Designing a minibinder against glycine cleavage system H protein

The starting design is a 64-residue helical minibinder that lays its second and third helices against a patch of strands and loops on the target, glycine cleavage system H protein from Pancrustacea. All structures and effects described here come from a structural model, and are plausible predictions that no experiment has checked.

Target sequence: MRGLATLWKGVSRSFSVSSRLSQPLFFSEKHEWVDYDSGSDVATVGITDYAQAALGDIVYVQLPESDTKIKMGEECGALESVKAASELYSPISGIVVDKNVAVEDAPALINTSPEMDGWLFKLKIDATSTGDVKKLMTQDEYKKFLESQEADH

Starting design: PLSPAELLERLKADPALASPAEFVILYAEVGGTDPAELDRQLKEYSRVYRAWRAREMAKRRARQ

Predicted starting complex, target first:
């Protein structure tokens, strides 16, 4: 299955996936993560491990269609388990350029790989929307946010 | 009392009645017991529901 055109003796670091490895995730208070690639101005959106655990086994997902223009905070889909249902909101503004059809076909992928293969949709964002990313939490801020919710005991 | 097949056909005709997650619950309530049948029917209903909901969302956006 190794699709490398040239077969160097294990020289191939997984270089072509640098966006995944070099870009920190950002987080919303609605438990969405954002992987923003500033080179392409494409943002990938999913839900956090905390969110998938709170929902339980997801049996249905509705994702936004390509070319839909979405405003930050706007409802754009749904995630459903037998235990709970949650509207999917976009943490940033943009135009949908992709959705993860694998999770539409097999929603449990969101439970098993929420922050990797279980991504939900991709947005092309413009200069007026790059500021939305700055309003999101870093991973350390999100961890503190989760702890503050649990401290309410 | 409805059978699982009758439930599926009613929901396909009027998706506003129940979501796919609600279908999983209703399948058991109408006597469904076969996990492979549930999986197949859930995938079938999910396709119908997703198309219906996409049209509803598009109508809502067009009115804005």
């Amino acid at each position: 299955m190794r699709g490398l055109a040239t077969l160097w003796k294990g020289v191939s670091r997984s270089f072509s996936v640098s966006s995944r490895l070099s870009q920190p995730l950002f987080f919303s208070e609605k438990h969405e993560w954002v992987d923003y690639d500033s080179g392409s101005d494409v943002a990938t959106v999913g839900i956090t491990d905390y969110a998938q655990a709170a929902l339980g086994d997801i049996v249905y997902v509705q994702l936004p269609e390509s070319d839909t223009k979405i405003k930050m905070g706007e409802e754009c889909g749904a995630l459903e388990s037998v235990k709970a249902a949650s509207e999917l909101y976009s943490p940033i503004s943009g135009i949908v350029v992709d959705k993860n059809v694998a999770v539409e076909d097999a929603p449990a992928l969101i439970n098993t790989s929420p922050e990797m293969d279980g991504w939900l949709f991709k947005l092309k964002i413009d200069a007026t929307s790059t500021g939305d990313v700055k309003k999101l939490m870093t991973q350390d801020e999100y961890k503190k946010f989760l702890e503050s919710q649990e401290a309410d005991h | 009392p409805l059978s699982p097949a009758e439930l599926l056909e009613r929901l396909k005709a009027d998706p506003a009645l129940a979501s796919p997650a609600e279908f999983v619950i209703l399948y058991a309530e109408v006597g469904g017991t076969d996990p492979a049948e549930l999986d197949r029917q859930l995938k079938e209903y999910s396709r119908v529901y997703r198309a219906w909901r996409a049209r509803e969302m598009a109508k809502r956006r067009a009115r804005q």

The binder's P20, S46, Y49 and R50 gather around target Y60. Binder S19 and the backbone of A21 hydrogen-bond to target E80, while binder V24 rests on target V82. Along helix 3, arginines form salt bridges with the target's glutamates: R50 with E104, R53 and R60 with E75, and R61 with E74. Between them, binder M57 lies against target C76.

Each variant changes the binder and is compared with the reference, the best design so far.

Variant 1. The changes are A28E and L42H. A28 in helix 2 has no steady target contact, and L42 in helix 3 grazes target V59. Predicted affinity is much lower, so the starting design remains the reference. The model finds no reliable placement for the binder, which leaves no new contacts to read and no way to divide the blame.

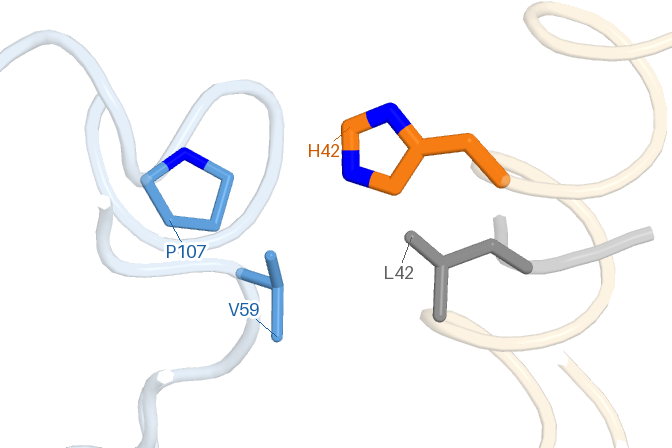
L42H laid onto the reference pose near target V59 and P107, with the old side chain gray, the new one orange and the target's residues blue. Throughout, dashed lines are the polar contacts of just the one model drawn; the text follows the consensus of the predictions, so the two can differ.

Variant 2. V24F and I25V alter neighbors in helix 2, where V24 packs against target V82 and I25 only brushes it. Predicted affinity is lower, and neither is kept. F24 reaches target V59 as well as V82, and V25 packs against V82, but the backbone hydrogen bond from binder A21 to target E80 disappears. The bulky ring may shift the helix; added contact need not mean a better fit.

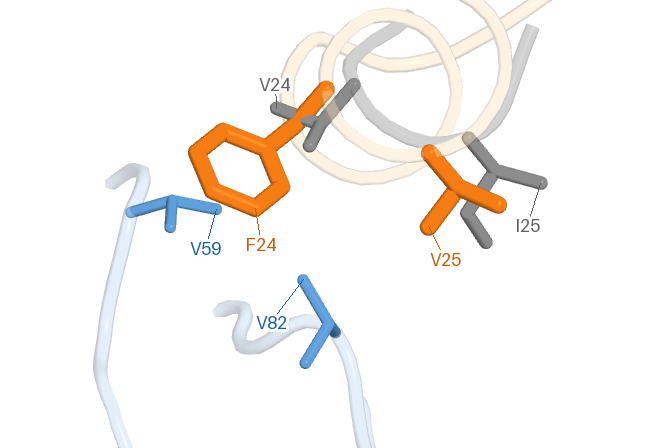
V24F and I25V with target V59 and V82.

Variant 3. P20W replaces the helix 2 proline that sits against target Y60. The result is a much lower predicted affinity, and proline stays. No dependable pose emerges. Tryptophan probably needs more room than this spot offers, and it also gives up proline's restraint on the backbone.

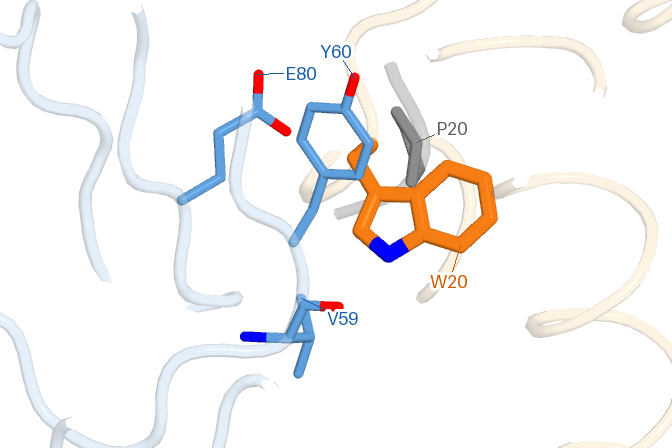
P20W laid onto the reference pose, with target V59, Y60 and E80.

Variant 4. Q41L and Y49F both fall in helix 3. Q41 makes no steady target contact, whereas Y49 packs against target Y60. Predicted affinity is higher, and this variant becomes the reference. F49 keeps the ring contact and L41 stays off the target, although the hydrogen bond from binder A21 to target E80 is lost. The tyrosine hydroxyl appears dispensable and leucine may favor the helix, but neither change can be credited alone.

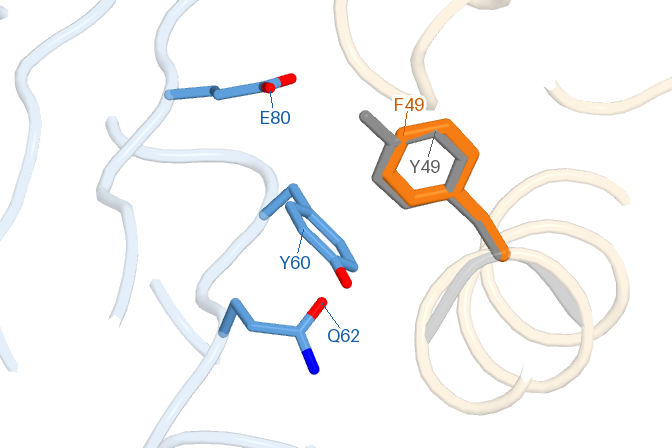
Y49F with target Y60, Q62 and E80.

Variant 5. V24I enlarges the valine on target V82, and L42H replaces the leucine at the edge of target V59. Together they give much lower predicted affinity and are dropped. The binder's position is too uncertain to interpret. H42 is shared with variant 1, which casts suspicion on it without isolating it.

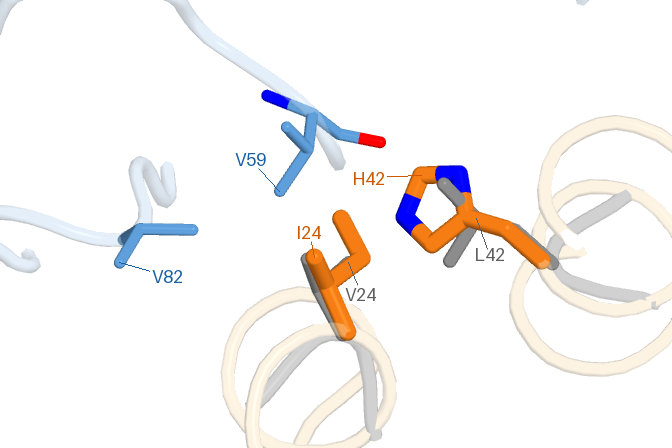
V24I and L42H laid onto the reference pose, with target V59 and V82.

Variant 6. A5K, at a helix 1 position with no steady target contact, accompanies L42H beside target V59. Predicted affinity is again much lower, and the reference stands. There is no trustworthy pose. Histidine is more polar than leucine and might sit poorly in these surroundings, though the lysine could contribute too.

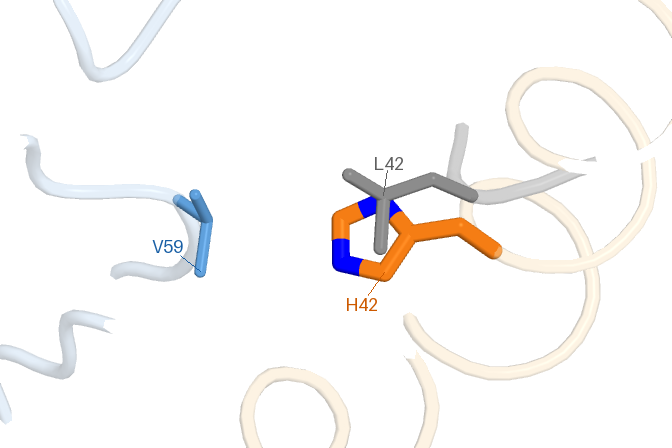
L42H with target V59.

Variant 7. V24I is paired with R55K. V24 contacts target V82, while R55 in helix 3 has no regular partner on the target. Predicted affinity is about the same, so neither is adopted. I24 spans target V59 and V82, the hydrogen bond from binder A21 to target E80 returns, and K55 stays clear of the target. Isoleucine seems to fit, but the added contacts bring no clear benefit here.

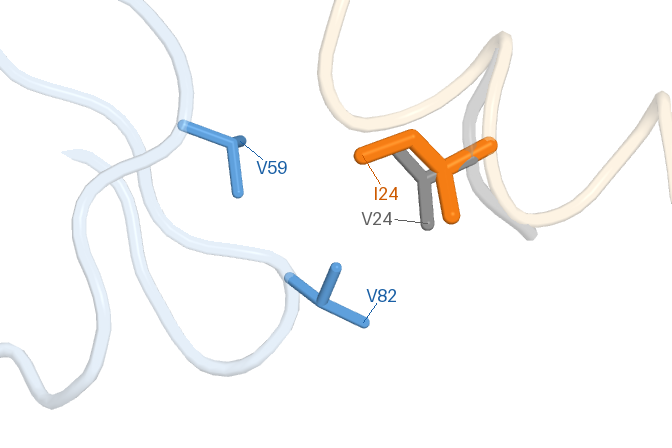
V24I with target V59 and V82.

Variant 8. V48A and M57K change helix 3, where V48 lacks steady target contact and M57 lies against target C76. This pair has much lower predicted affinity and is set aside. The model cannot settle on a pose. Lysine puts a charge where a flexible, nonpolar side chain packed, a plausible cost, but shortening V48 might also disturb the binder's fold.

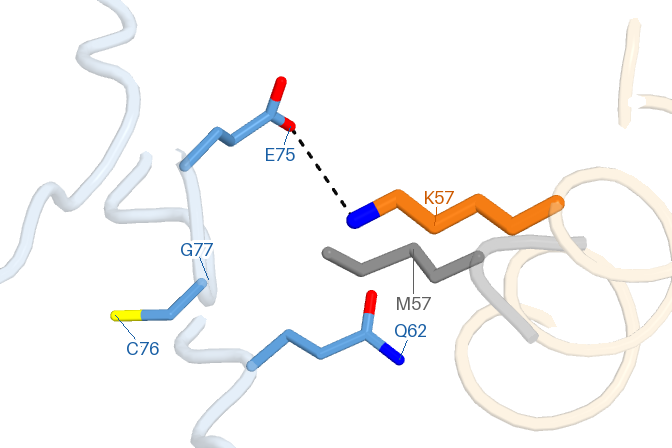
M57K with target Q62, E75, C76 and G77.

Variant 9. The changes are I25M and R53L. In the reference, I25 packs against target V82, and R53 lies along target Q62 while pairing with target E75. Predicted affinity is much lower, and both original residues stay. No convincing complex is modelled. Leucine cannot form the salt bridge, which may explain the loss, although the methionine's part is unknown.

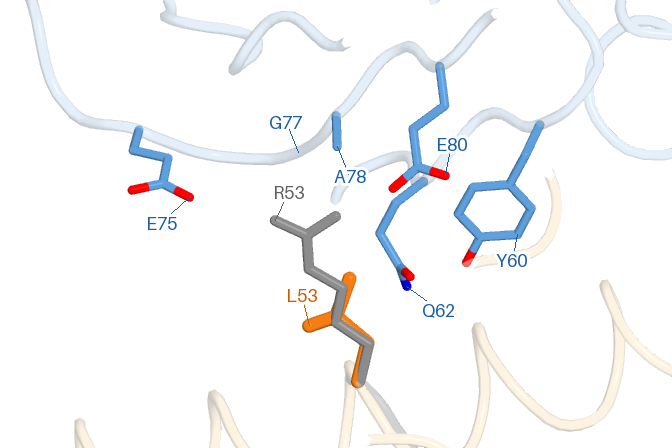
R53L laid onto the reference pose, with target residues including Q62, E75 and E80.

Variant 10. L42H is made alone, replacing the leucine that lightly touches target V59. The reference is retained, since predicted affinity is much lower. Once more the placement is unreliable. In this sequence the histidine is enough to cause the loss, so it could also account for variants 5 and 6.

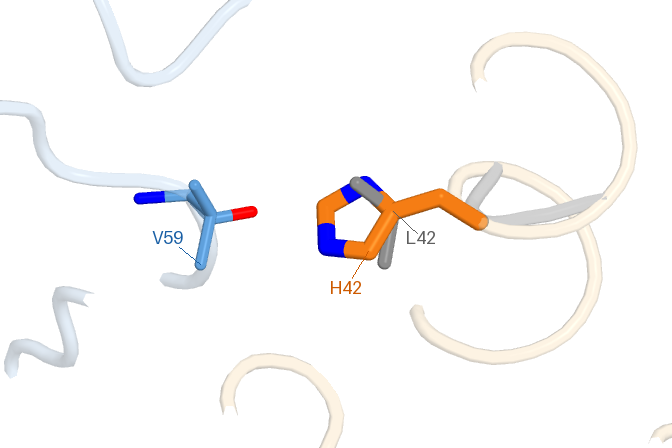
L42H laid onto the reference pose, with target V59.

Variant 11. A21T alters the helix 2 alanine nestled against target E80. Predicted affinity comes out much lower, and alanine stays. The model offers no firm pose. Threonine branches close to the backbone and suits helices less well, so it probably crowds a spot where the two proteins approach closely.

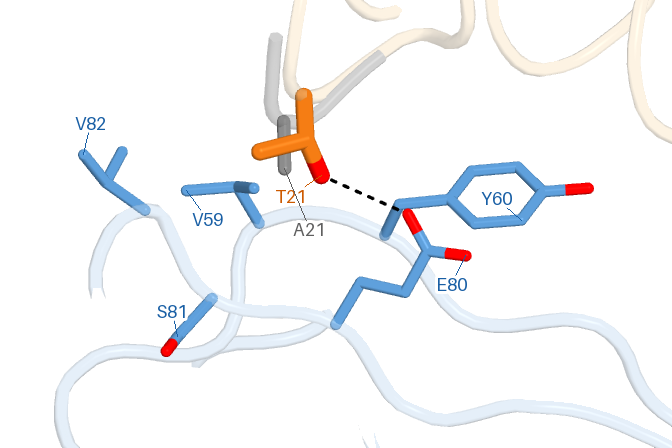
A21T with target residues including E80, S81 and V82.

Variant 12. A28E and L42H return, now on the reference carrying L41 and F49. A28 has no steady target contact, and L42 skims target V59. Predicted affinity is higher, and both changes enter the reference. H42 now packs against target V59, while E28 makes no steady contact with the target. Comparison with variant 10 shows that E28 makes the difference for H42, perhaps through an effect within the binder; the target contacts do not explain it. Comparison with variant 1 shows that the pair also depends on L41, F49 or both.

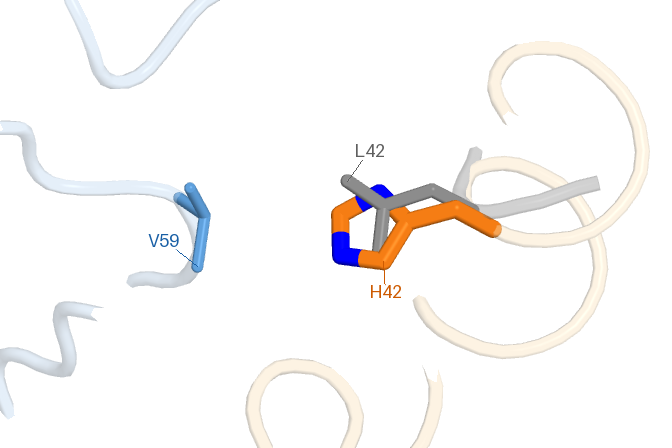
L42H with target V59.

Variant 13. F49I and A54Q lie in helix 3, where F49 packs against target Y60 and A54 just reaches target Q62 and E65. Predicted affinity is lower, and the reference is unchanged. Q54 gains packing and a hydrogen bond with target E65, but I49 only grazes target Y60 and Q62. Losing the broad aromatic contact probably costs more than the new polar one returns.

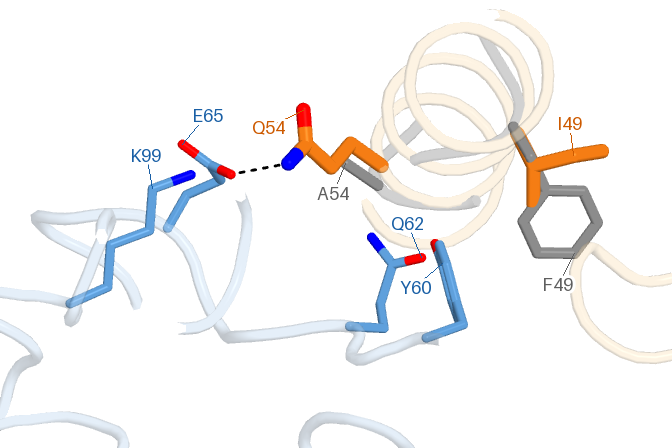
F49I and A54Q with target Y60, Q62, E65 and K99.

Variant 14. V24I is now made alone, at the valine resting on target V82. Predicted affinity is higher, making this the reference. I24 covers both target V59 and V82. One extra carbon likely fills out this nonpolar contact without the bulk of phenylalanine. Variant 7 made the same contacts with no clear gain, so the benefit may depend on E28 and H42, or may have been masked there by R55K.

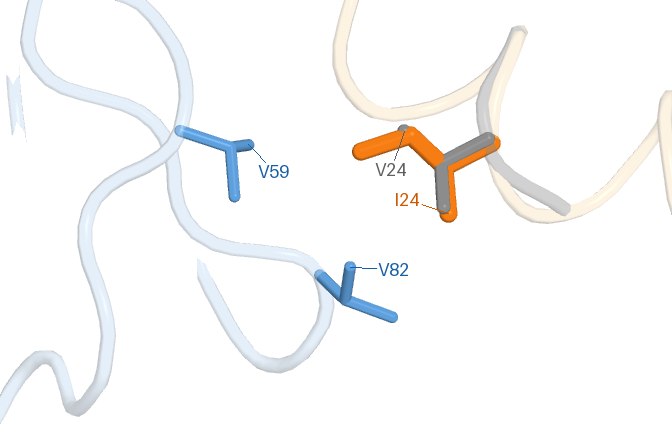
V24I with target V59 and V82.

Variant 15. I25A and R61A shorten two side chains. I25 packs against target V82, and R61, late in helix 3, lies against target T68 and pairs with target E74. With both changes, predicted affinity is much lower, and neither is kept. The binder has no well-defined pose. Alanine is probably too short for either role, but the two effects cannot be separated.

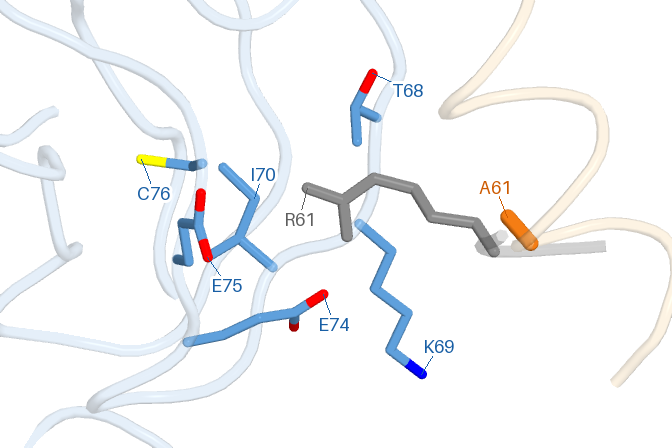
R61A laid onto the reference pose, with target residues including T68, E74 and E75.

Variant 16. A13K in helix 1 joins R55K in helix 3; neither original residue steadily touches the target. Predicted affinity is essentially unchanged, and the reference stays. Neither lysine finds a target partner, consistent with tolerant positions outside the interface.

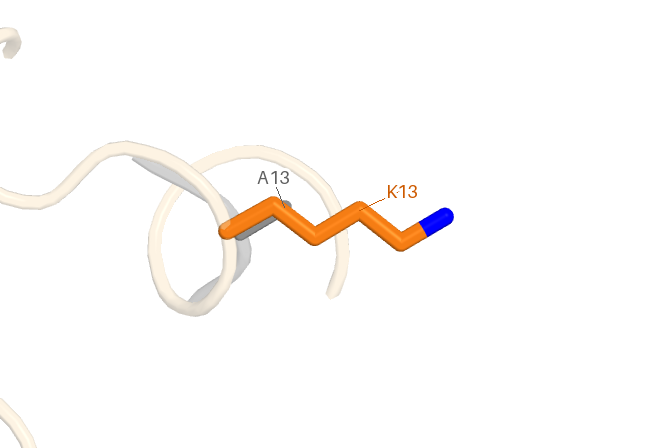
A13K, with no target residue close enough to be drawn.

Variant 17. K59A removes a helix 3 lysine that has no steady contact with the target. Predicted affinity is much lower, so the lysine is retained. The model cannot place this binder with confidence, and the reference's contacts give no explanation. A contribution to overall charge or to the binder's own structure is possible.

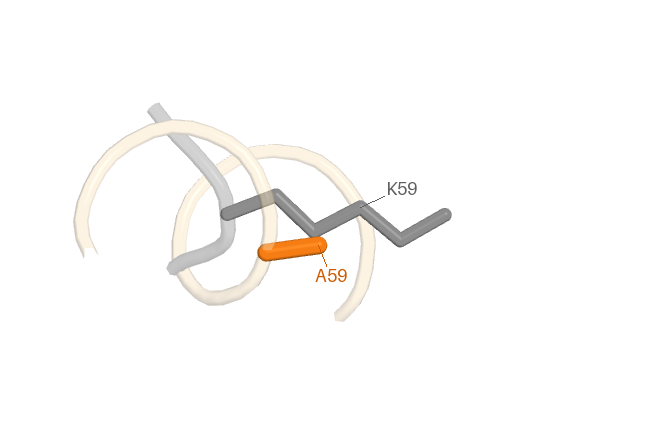
K59A laid onto the reference pose, with no target residue close enough to be drawn.

Variant 18. A5K in helix 1 and A51E in helix 3 add charges at positions without steady target contact. Predicted affinity is lower, and both are discarded. Neither new side chain engages the target, so contacts do not explain the result. E51 might be unwelcome near this acidic surface, but it is not tested alone.

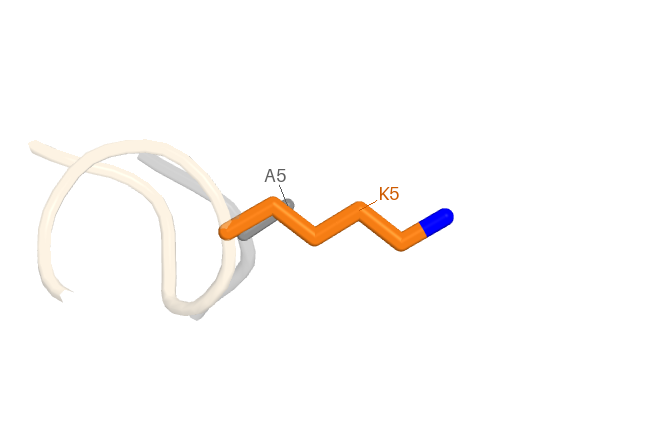
A5K, with no target residue close enough to be drawn.

The best design overall is variant 14, which carries V24I, A28E, Q41L, L42H and Y49F. Its interface is modelled with confidence, and its predicted affinity is much higher than that of the starting design.

Final design: PLSPAELLERLKADPALASPAEFIILYEEVGGTDPAELDRLHKEYSRVFRAWRAREMAKRRARQ

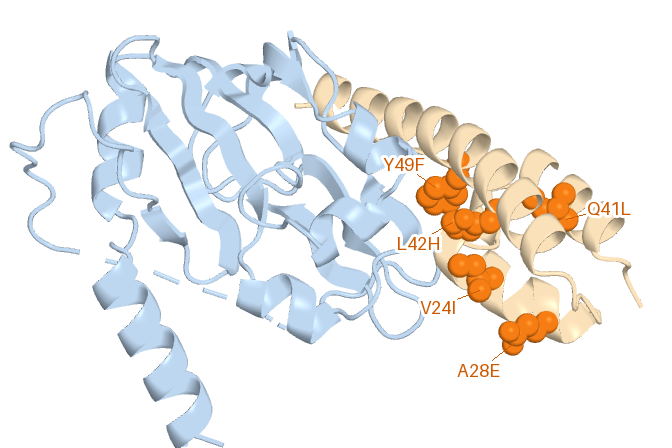
The whole final complex, with the target pale blue, the binder pale orange and the side chains that differ from the start as orange spheres.

The predictions favor a binder that fits closely over the target's V59, Y60 and V82. Around target Y60, they favor proline at binder position 20 and an aromatic ring at 49, with S46 and R50 completing the contact. Medium-sized, branched nonpolar side chains suit target V59 and V82, as with binder I24 and I25. Target E80 is best met by a small residue at 21, whose backbone joins binder S19 in hydrogen bonding to it.

Along helix 3, the favored design answers the target's glutamates with arginines: R50 for E104, R53 for E75 and R61 for E74. Binder R50 also hydrogen-bonds to the target backbone at V61 and E104, and uncharged M57 covers target C76. Support for positions 25, 53, 57 and 61 comes from modelled contacts and paired changes, so their individual weights are uncertain.

The predictions argue against tryptophan at binder position 20 and threonine at 21 and, less directly, against phenylalanine at 24, isoleucine at 49, lysine at 57 or removing the salt bridges. They also caution against judging a residue by its target contacts alone. Binder K59 matters without any, and H42 is favored only in the company of E28, on the background carrying L41 and F49.